# Nanobody variants against the HicA toxin

The target is the HicA toxin of a Fibrobacter toxin-antitoxin system.

Target sequence: MQPYISNNKDIRDFVLNILKSKKWEIARHGKHVILRHIEEGANKIFSIPCTPSDSRAFSNFCRDYYRYVREFLIQSGKIQNSIA

Starting nanobody, numbered sequentially along the chain: EVQLLESGGGEVQPGGSLRLSCAASGFTFILYILSWYRQAPGKQREWVSTIFPGGFTNYAESVKGRFTISRDNAKNTLYLQMSSLRAEDTAVYYCAAALDGVLENFEPPPSEMDYWGQGTLVTVKP

A model of the two together, with the target as the first chain:
Amino acid sequence: MQPYISNNKDIRDFVLNILKSKKWEIARHGKHVILRHIEEGANKIFSIPCTPSDSRAFSNFCRDYYRYVREFLIQSGKIQNSIA
Amino acid sequence: EVQLLESGGGEVQPGGSLRLSCAASGFTFILYILSWYRQAPGKQREWVSTIFPGGFTNYAESVKGRFTISRDNAKNTLYLQMSSLRAEDTAVYYCAAALDGVLENFEPPPSEMDYWGQGTLVTVKP
């Protein structure tokens, strides 16, 4: 049985794919669901939009996630910083 | 069945512009990482650009500032707007898609893509 993630199907499916890496975990903190980065050196959480009313919620969540992941990989020396 | 179909290729003068399209079907488009690759005769397929779920983009240094990748989730279509084209941009251009569960490479190699189109030829005249 999968834990609760979000009422928004796209956000739920996106988070489920993230969890396949085993580098992130979810937890409930009160009424909130959080996504926590668990790799060595990581110290990041995201609040998962569980009942979003904004049509841009999926895009905003994804953008914030990839921005963070890219920065983490650059700072850890796993990828080179590319000029946008 | 998954299909990716590129279009918009053709001949163009140096400095010219082209817009490539990639029509997608058979998968949940909005969740997929979408990329363009290109292959010139006798060379290995090289990464051009990637657009992620949510609209984050990355470009190869050789095309940065000249090419713009975009996606239209309502039409299940990926685009590549190419401008200031040069002779070295001549290649067959391929769209590709992958479902990201573990992506750690923001310049994904071809081996990380799950699905491929058949390609569209872009020729920039000498």

All structures and outcomes here come from comparing computed predictions, and none is measured.

## The binder's CDR loops

Would one expect the Asp100Leu+Val102Asn variant to bind less well than the parent, meaning the best design so far?

Prediction: Yes, weaker binding is expected. Both mutations lie in CDR3, where one removes a negative charge and the other makes a hydrophobic side chain polar. Neither design docks convincingly, so contacts cannot explain the difference. The starting design remains the parent.

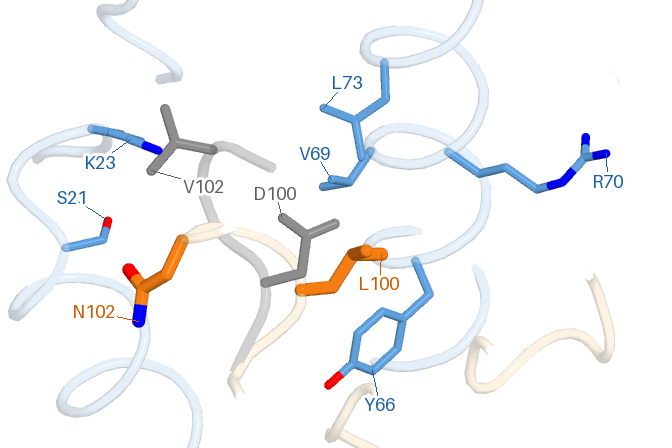
Asp100Leu+Val102Asn near target Ser21, Lys23, Tyr66 and Val69, with the parent overlaid on the variant's pose, old side chains gray, new ones orange and target residues blue. Dashes in these pictures mark polar contacts in a single prediction; a bond that most other predictions lack is treated as absent in the text.

Does Ile30Thr make this nanobody a better or a worse binder?

Prediction: A worse binder, as modelled. Threonine keeps the branched shape of this CDR1 residue but is smaller and more polar. With both placements uncertain, the cause stays open, and Ile30 is kept.

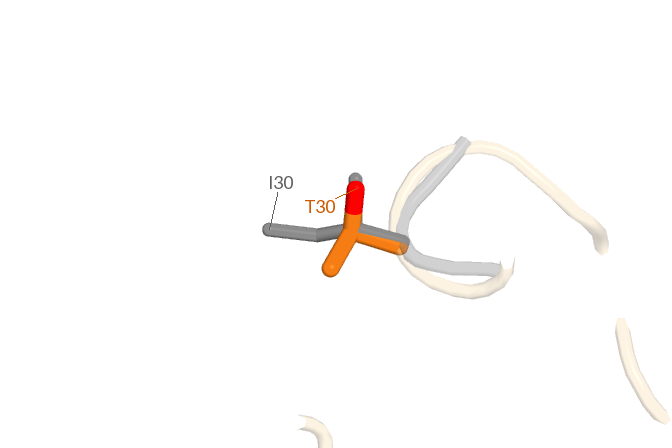
Ile30Thr, with the parent overlaid on the variant's pose and no target residue near enough to draw.

If Phe52Tyr were the only difference from the parent, would binding remain the same?

Prediction: No, it is predicted to decrease. The mutation adds only a hydroxyl to an aromatic ring in CDR2, but there is no reliable pose to show what that group meets. Phe52 stays.

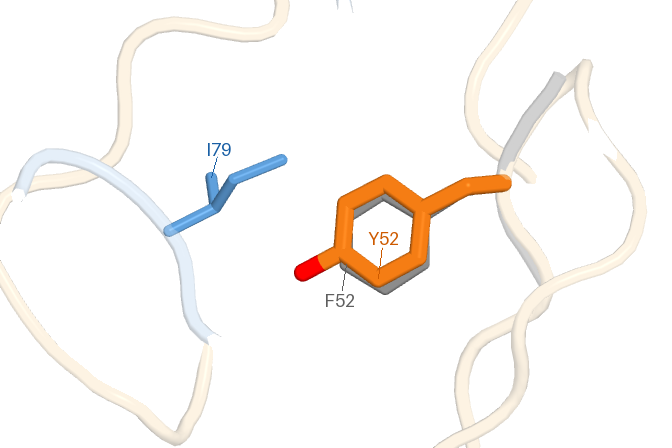
Phe52Tyr near target Ile79, with the parent overlaid on the variant's pose.

What effect does Asp100Val have on affinity for the target?

Prediction: Computed affinity decreases. Valine replaces the CDR3 carboxylate with a small hydrophobic branch, and the binder still finds no settled position. Simply making this residue nonpolar appears insufficient, and the parent is unchanged.

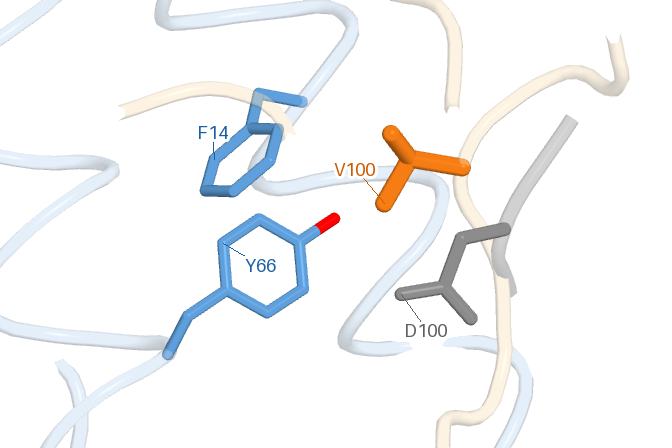
Asp100Val with target Phe14 and Tyr66.

## CDR3 and the target helices

Would Gly101His hurt the binder's grip on the target?

Prediction: No, the modelled grip improves. The complex now takes a credible pose, with His101 of CDR3 resting against target Asn17 and Lys20. Histidine offers a ring for packing and allows less backbone freedom than glycine, either of which may help this version of the loop settle. This variant becomes the parent.

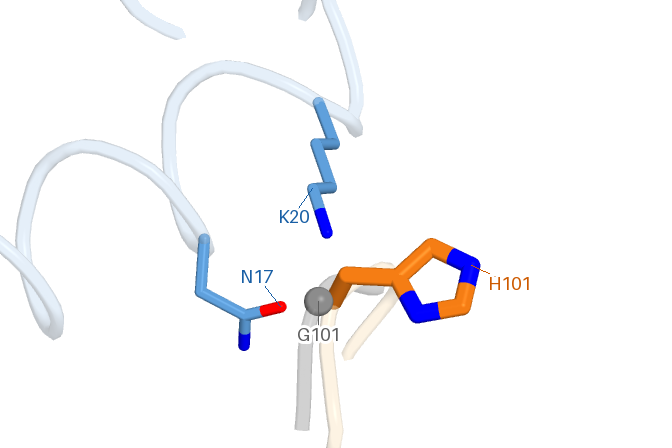
Gly101His with target Asn17 and Lys20.

Would one anticipate weaker binding from Asp100Pro+Leu103Ser than from the parent?

Prediction: No, better binding is anticipated. In CDR3, Asp100 makes a backbone hydrogen bond to target Asn17, whereas Pro100 lies against target Phe14. Leu103 covers target Tyr66 and Val69, whereas Ser103 has no lasting partner.

Proline stiffens a loop and sits well against aromatic rings, which may outweigh the packing lost at 103, although the two effects are not separated. Both mutations are carried forward.

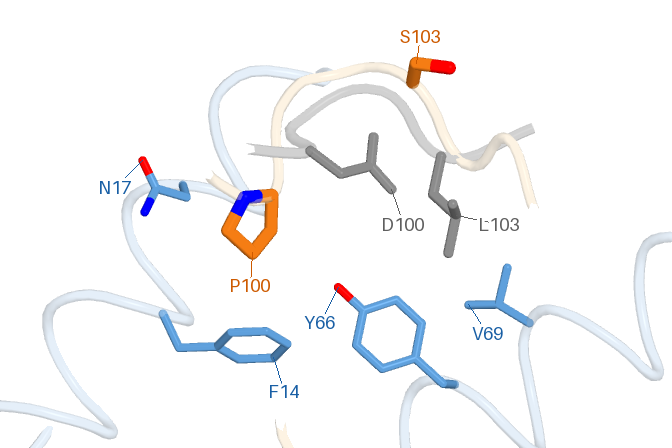
Asp100Pro+Leu103Ser with target Phe14, Asn17, Tyr66 and Val69.

## Around target Phe58, Cys62 and Tyr66

Is the nanobody a better or a worse binder with Leu31Val+Glu104Asp?

Prediction: A far worse binder is predicted. In the parent, Leu31 of CDR1 nestles among target Asp10, Asp13, Phe14 and Phe58. Glu104 of CDR3 hydrogen-bonds to target Tyr65 and touches Val69, though it also lies near the like charge of target Glu39.

Each mutation shortens a side chain by one carbon, and the variant no longer docks reliably. Lost reach is a plausible cause at either position. Neither mutation is kept.

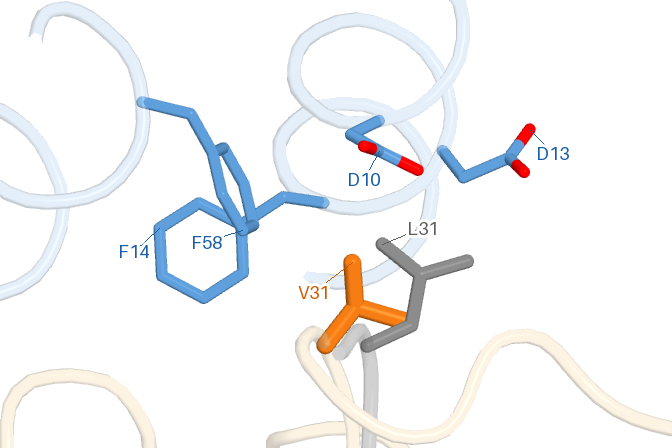
Leu31Val with target Asp10, Asp13, Phe14 and Phe58.

With Phe52Pro as the only change, would binding stay the same?

Prediction: No, it is expected to fall sharply. Phe52 of CDR2 leans on target Tyr66, and with proline there the pose becomes uncertain. Proline removes the aromatic surface and constrains the backbone, and either could account for the loss. The parent keeps Phe52.

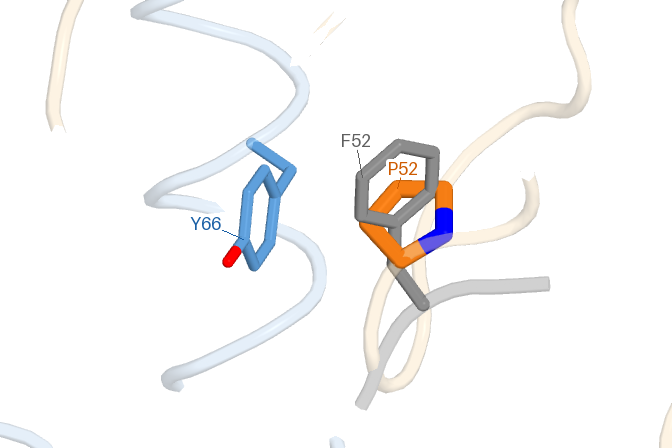
Phe52Pro with target Tyr66.

How does Gly54Leu affect affinity?

Prediction: Modelled affinity drops steeply. Gly54 of CDR2 only grazes target Ser59, Cys62 and Arg63, yet the leucine variant has no dependable placement. There may be too little room beside this helix for a bulky side chain, or the loop may need glycine's flexibility. Gly54 stays.

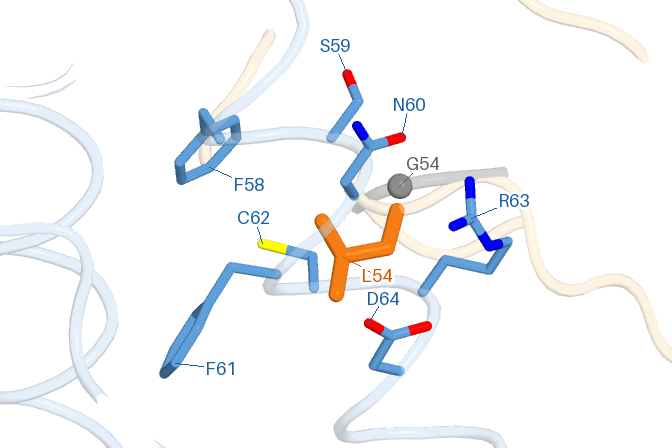
Gly54Leu overlaid on the parent's pose, beside the target stretch from Phe58 to Asp64.

## The middle of CDR3

Would Val102Leu loosen the binder's hold on the target?

Prediction: Yes, it is predicted to weaken binding. Valine and leucine both sit against target Ser21, so the contacts do not explain the result. The longer side chain gains no new partner, and Val102 is retained.

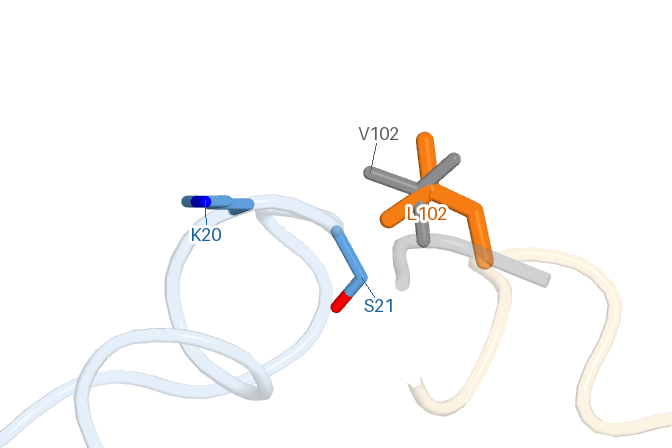
Val102Leu with target Lys20 and Ser21.

Should the Ser103Pro variant be expected to bind less well than the parent?

Prediction: No, far better binding is expected. Ser103 has no consistent contact, while Pro103 presses against target Tyr66 and Val69. The neighbouring binder residue, Val102, also gains contact with target Lys23.

Proline restores nonpolar packing on the patch that Leu103 occupies in an earlier parent, and its rigid ring may also hold the loop in a suitable shape. This variant becomes the parent.

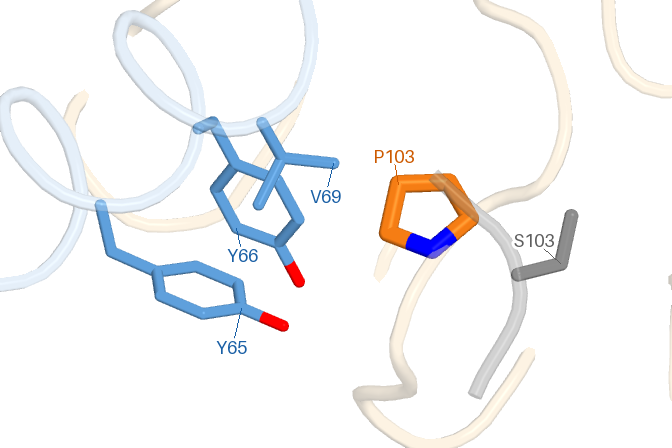
Ser103Pro with target Tyr65, Tyr66 and Val69, the parent overlaid on the variant's pose.

## The target's aromatic and hydrophobic surface

Does Leu31Tyr+Pro103Glu+Phe106Ser give a better or a worse binder?

Prediction: A much worse one, as computed. In the parent, Leu31 meets target Asp10, Asp13, Phe14 and Phe58. Pro103 and Phe106 of CDR3 share target Tyr66 and Val69, and Phe106 also reaches Arg70 and Leu73.

The variant has no well-defined pose. Extra bulk at 31, a charge at 103 and the missing ring at 106 could each disrupt packing, so none can be singled out. All are discarded.

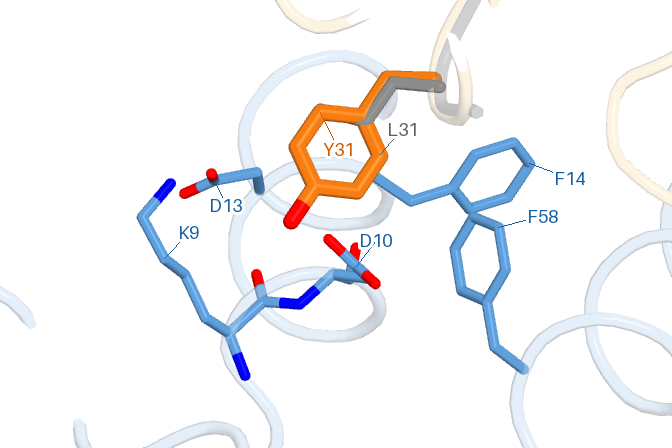
Leu31Tyr overlaid on the parent's pose, with target Asp10, Asp13, Phe14 and Phe58.

If the binder differed from the parent only by Pro53Met+Phe106Gln, would binding hold steady?

Prediction: No, a large decrease is predicted. Pro53 of CDR2 fits among target Phe14, Cys62 and Tyr66, bridging two helices, while Phe106 lies along target Tyr66, Val69, Arg70 and Leu73. The variant cannot be placed with confidence.

Methionine trades a compact ring for a flexible chain, and glutamine trades an aromatic ring for a polar amide. Both polar replacements at 106 accompany large losses, which suggests that the phenyl ring matters, but neither is tested alone. The parent stands.

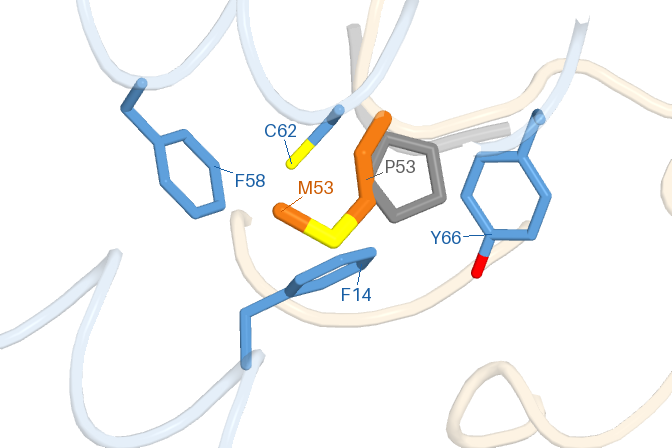
Pro53Met overlaid on the parent's pose, with target Phe14, Phe58, Cys62 and Tyr66.

What does Phe52Glu+Val102Ile do to affinity?

Prediction: Computed affinity falls greatly. The parent's Phe52 contacts target Tyr66 and its Val102 contacts target Ser21 and Lys23, while the variant lacks a trustworthy pose. Glutamate puts a charge in place of an aromatic contact, and isoleucine adds bulk where leucine is already disfavored. Either may contribute, and neither is kept.

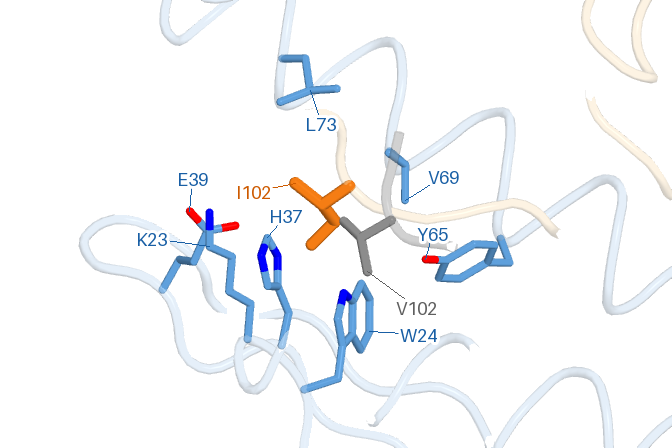
Val102Ile with target Lys23, Trp24, Tyr65 and Val69.

## Around target Asn17 and Arg70

Would Leu99Phe weaken the binder's grip?

Prediction: Yes, the modelled grip is far weaker. Leu99 of CDR3 merely brushes target Asn17, yet with phenylalanine the docking becomes unreliable. So light a contact does not explain the loss, though the larger ring might crowd the interface or reshape the loop. The parent is unchanged.

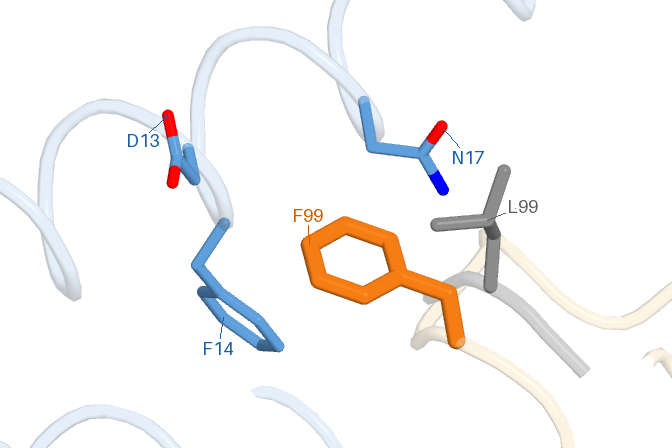
Leu99Phe with target Asp13, Phe14 and Asn17.

Would one expect Phe56Val+Leu99Lys+His101Gly to bind less well than the parent?

Prediction: No, one would expect better binding. In CDR2, Phe56 rests on target Arg70, whereas Val56 meets Arg63 and Tyr66, and binder Thr57 gains a backbone hydrogen bond to Arg70. Lys99, like leucine, only skims target Asn17.

His101, by now in faint contact with target Ile18, Tyr65 and Tyr66, gives way to a glycine that makes a backbone hydrogen bond to Tyr65. Binder Val102 also gains target Ile18. Smaller side chains may let both loops sit closer, and histidine may be dispensable once prolines brace CDR3, but no single mutation can be credited. All three are kept.

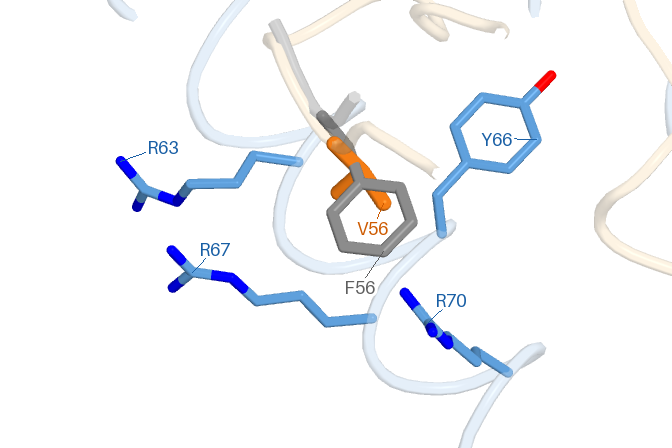
Phe56Val with target Arg63, Tyr66, Arg67 and Arg70.

## The whole interface

The best design overall carries Phe56Val+Leu99Lys+Asp100Pro+Leu103Pro relative to the start, with position 101 back to glycine. Its interface is confidently modelled, and its predicted binding is far better than that of the starting nanobody.

Final sequence: EVQLLESGGGEVQPGGSLRLSCAASGFTFILYILSWYRQAPGKQREWVSTIFPGGVTNYAESVKGRFTISRDNAKNTLYLQMSSLRAEDTAVYYCAAAKPGVPENFEPPPSEMDYWGQGTLVTVKP

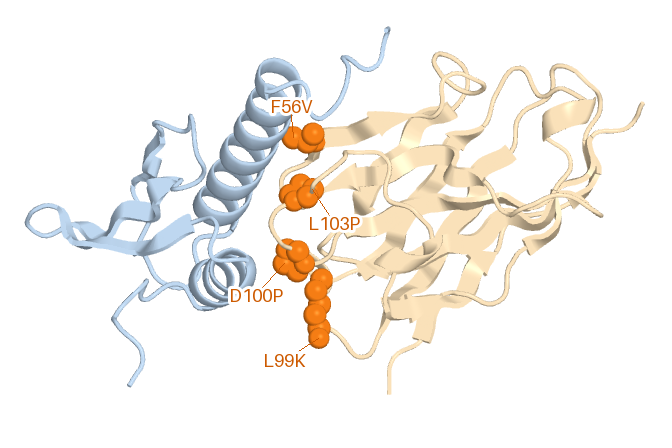
The final complex, with the target pale blue, the binder pale orange and side chains that differ from the start as orange spheres.

The predictions favor a binder that surrounds target Tyr66 with nonpolar side chains: aromatic Phe52 and Phe106, and compact Pro53, Val56 and Pro103. Pro103 has the clearest single-mutation gain and, with Phe106, also covers target Val69. On the neighbouring patch, aliphatic Ile30 and Leu31 meet target Asp10 and Phe58, while Leu31, Pro53 and Pro100 gather around target Phe14. At binder position 102, valine is preferred to leucine and lies against target Ile18, Ser21, Lys23 and Trp24.

Polar contacts complete the modelled site. Binder Glu104 forms a salt bridge with target Lys23, binder Thr57 and Gly101 make backbone hydrogen bonds to target Arg70 and Tyr65 respectively, and framework Lys64 bonds to the backbone of target Ser82.

The predictions disfavor tyrosine or proline at binder position 52, threonine at 30, leucine at 54 and phenylalanine at 99. Less certainly, because these mutations come in combinations, they argue against resizing Leu31, replacing Pro53, shortening Glu104, placing an acid at 52 or 103, or making 106 polar. Overall, they favor closely fitted hydrophobic contacts on the target's helices, without added bulk where the loops only brush the surface.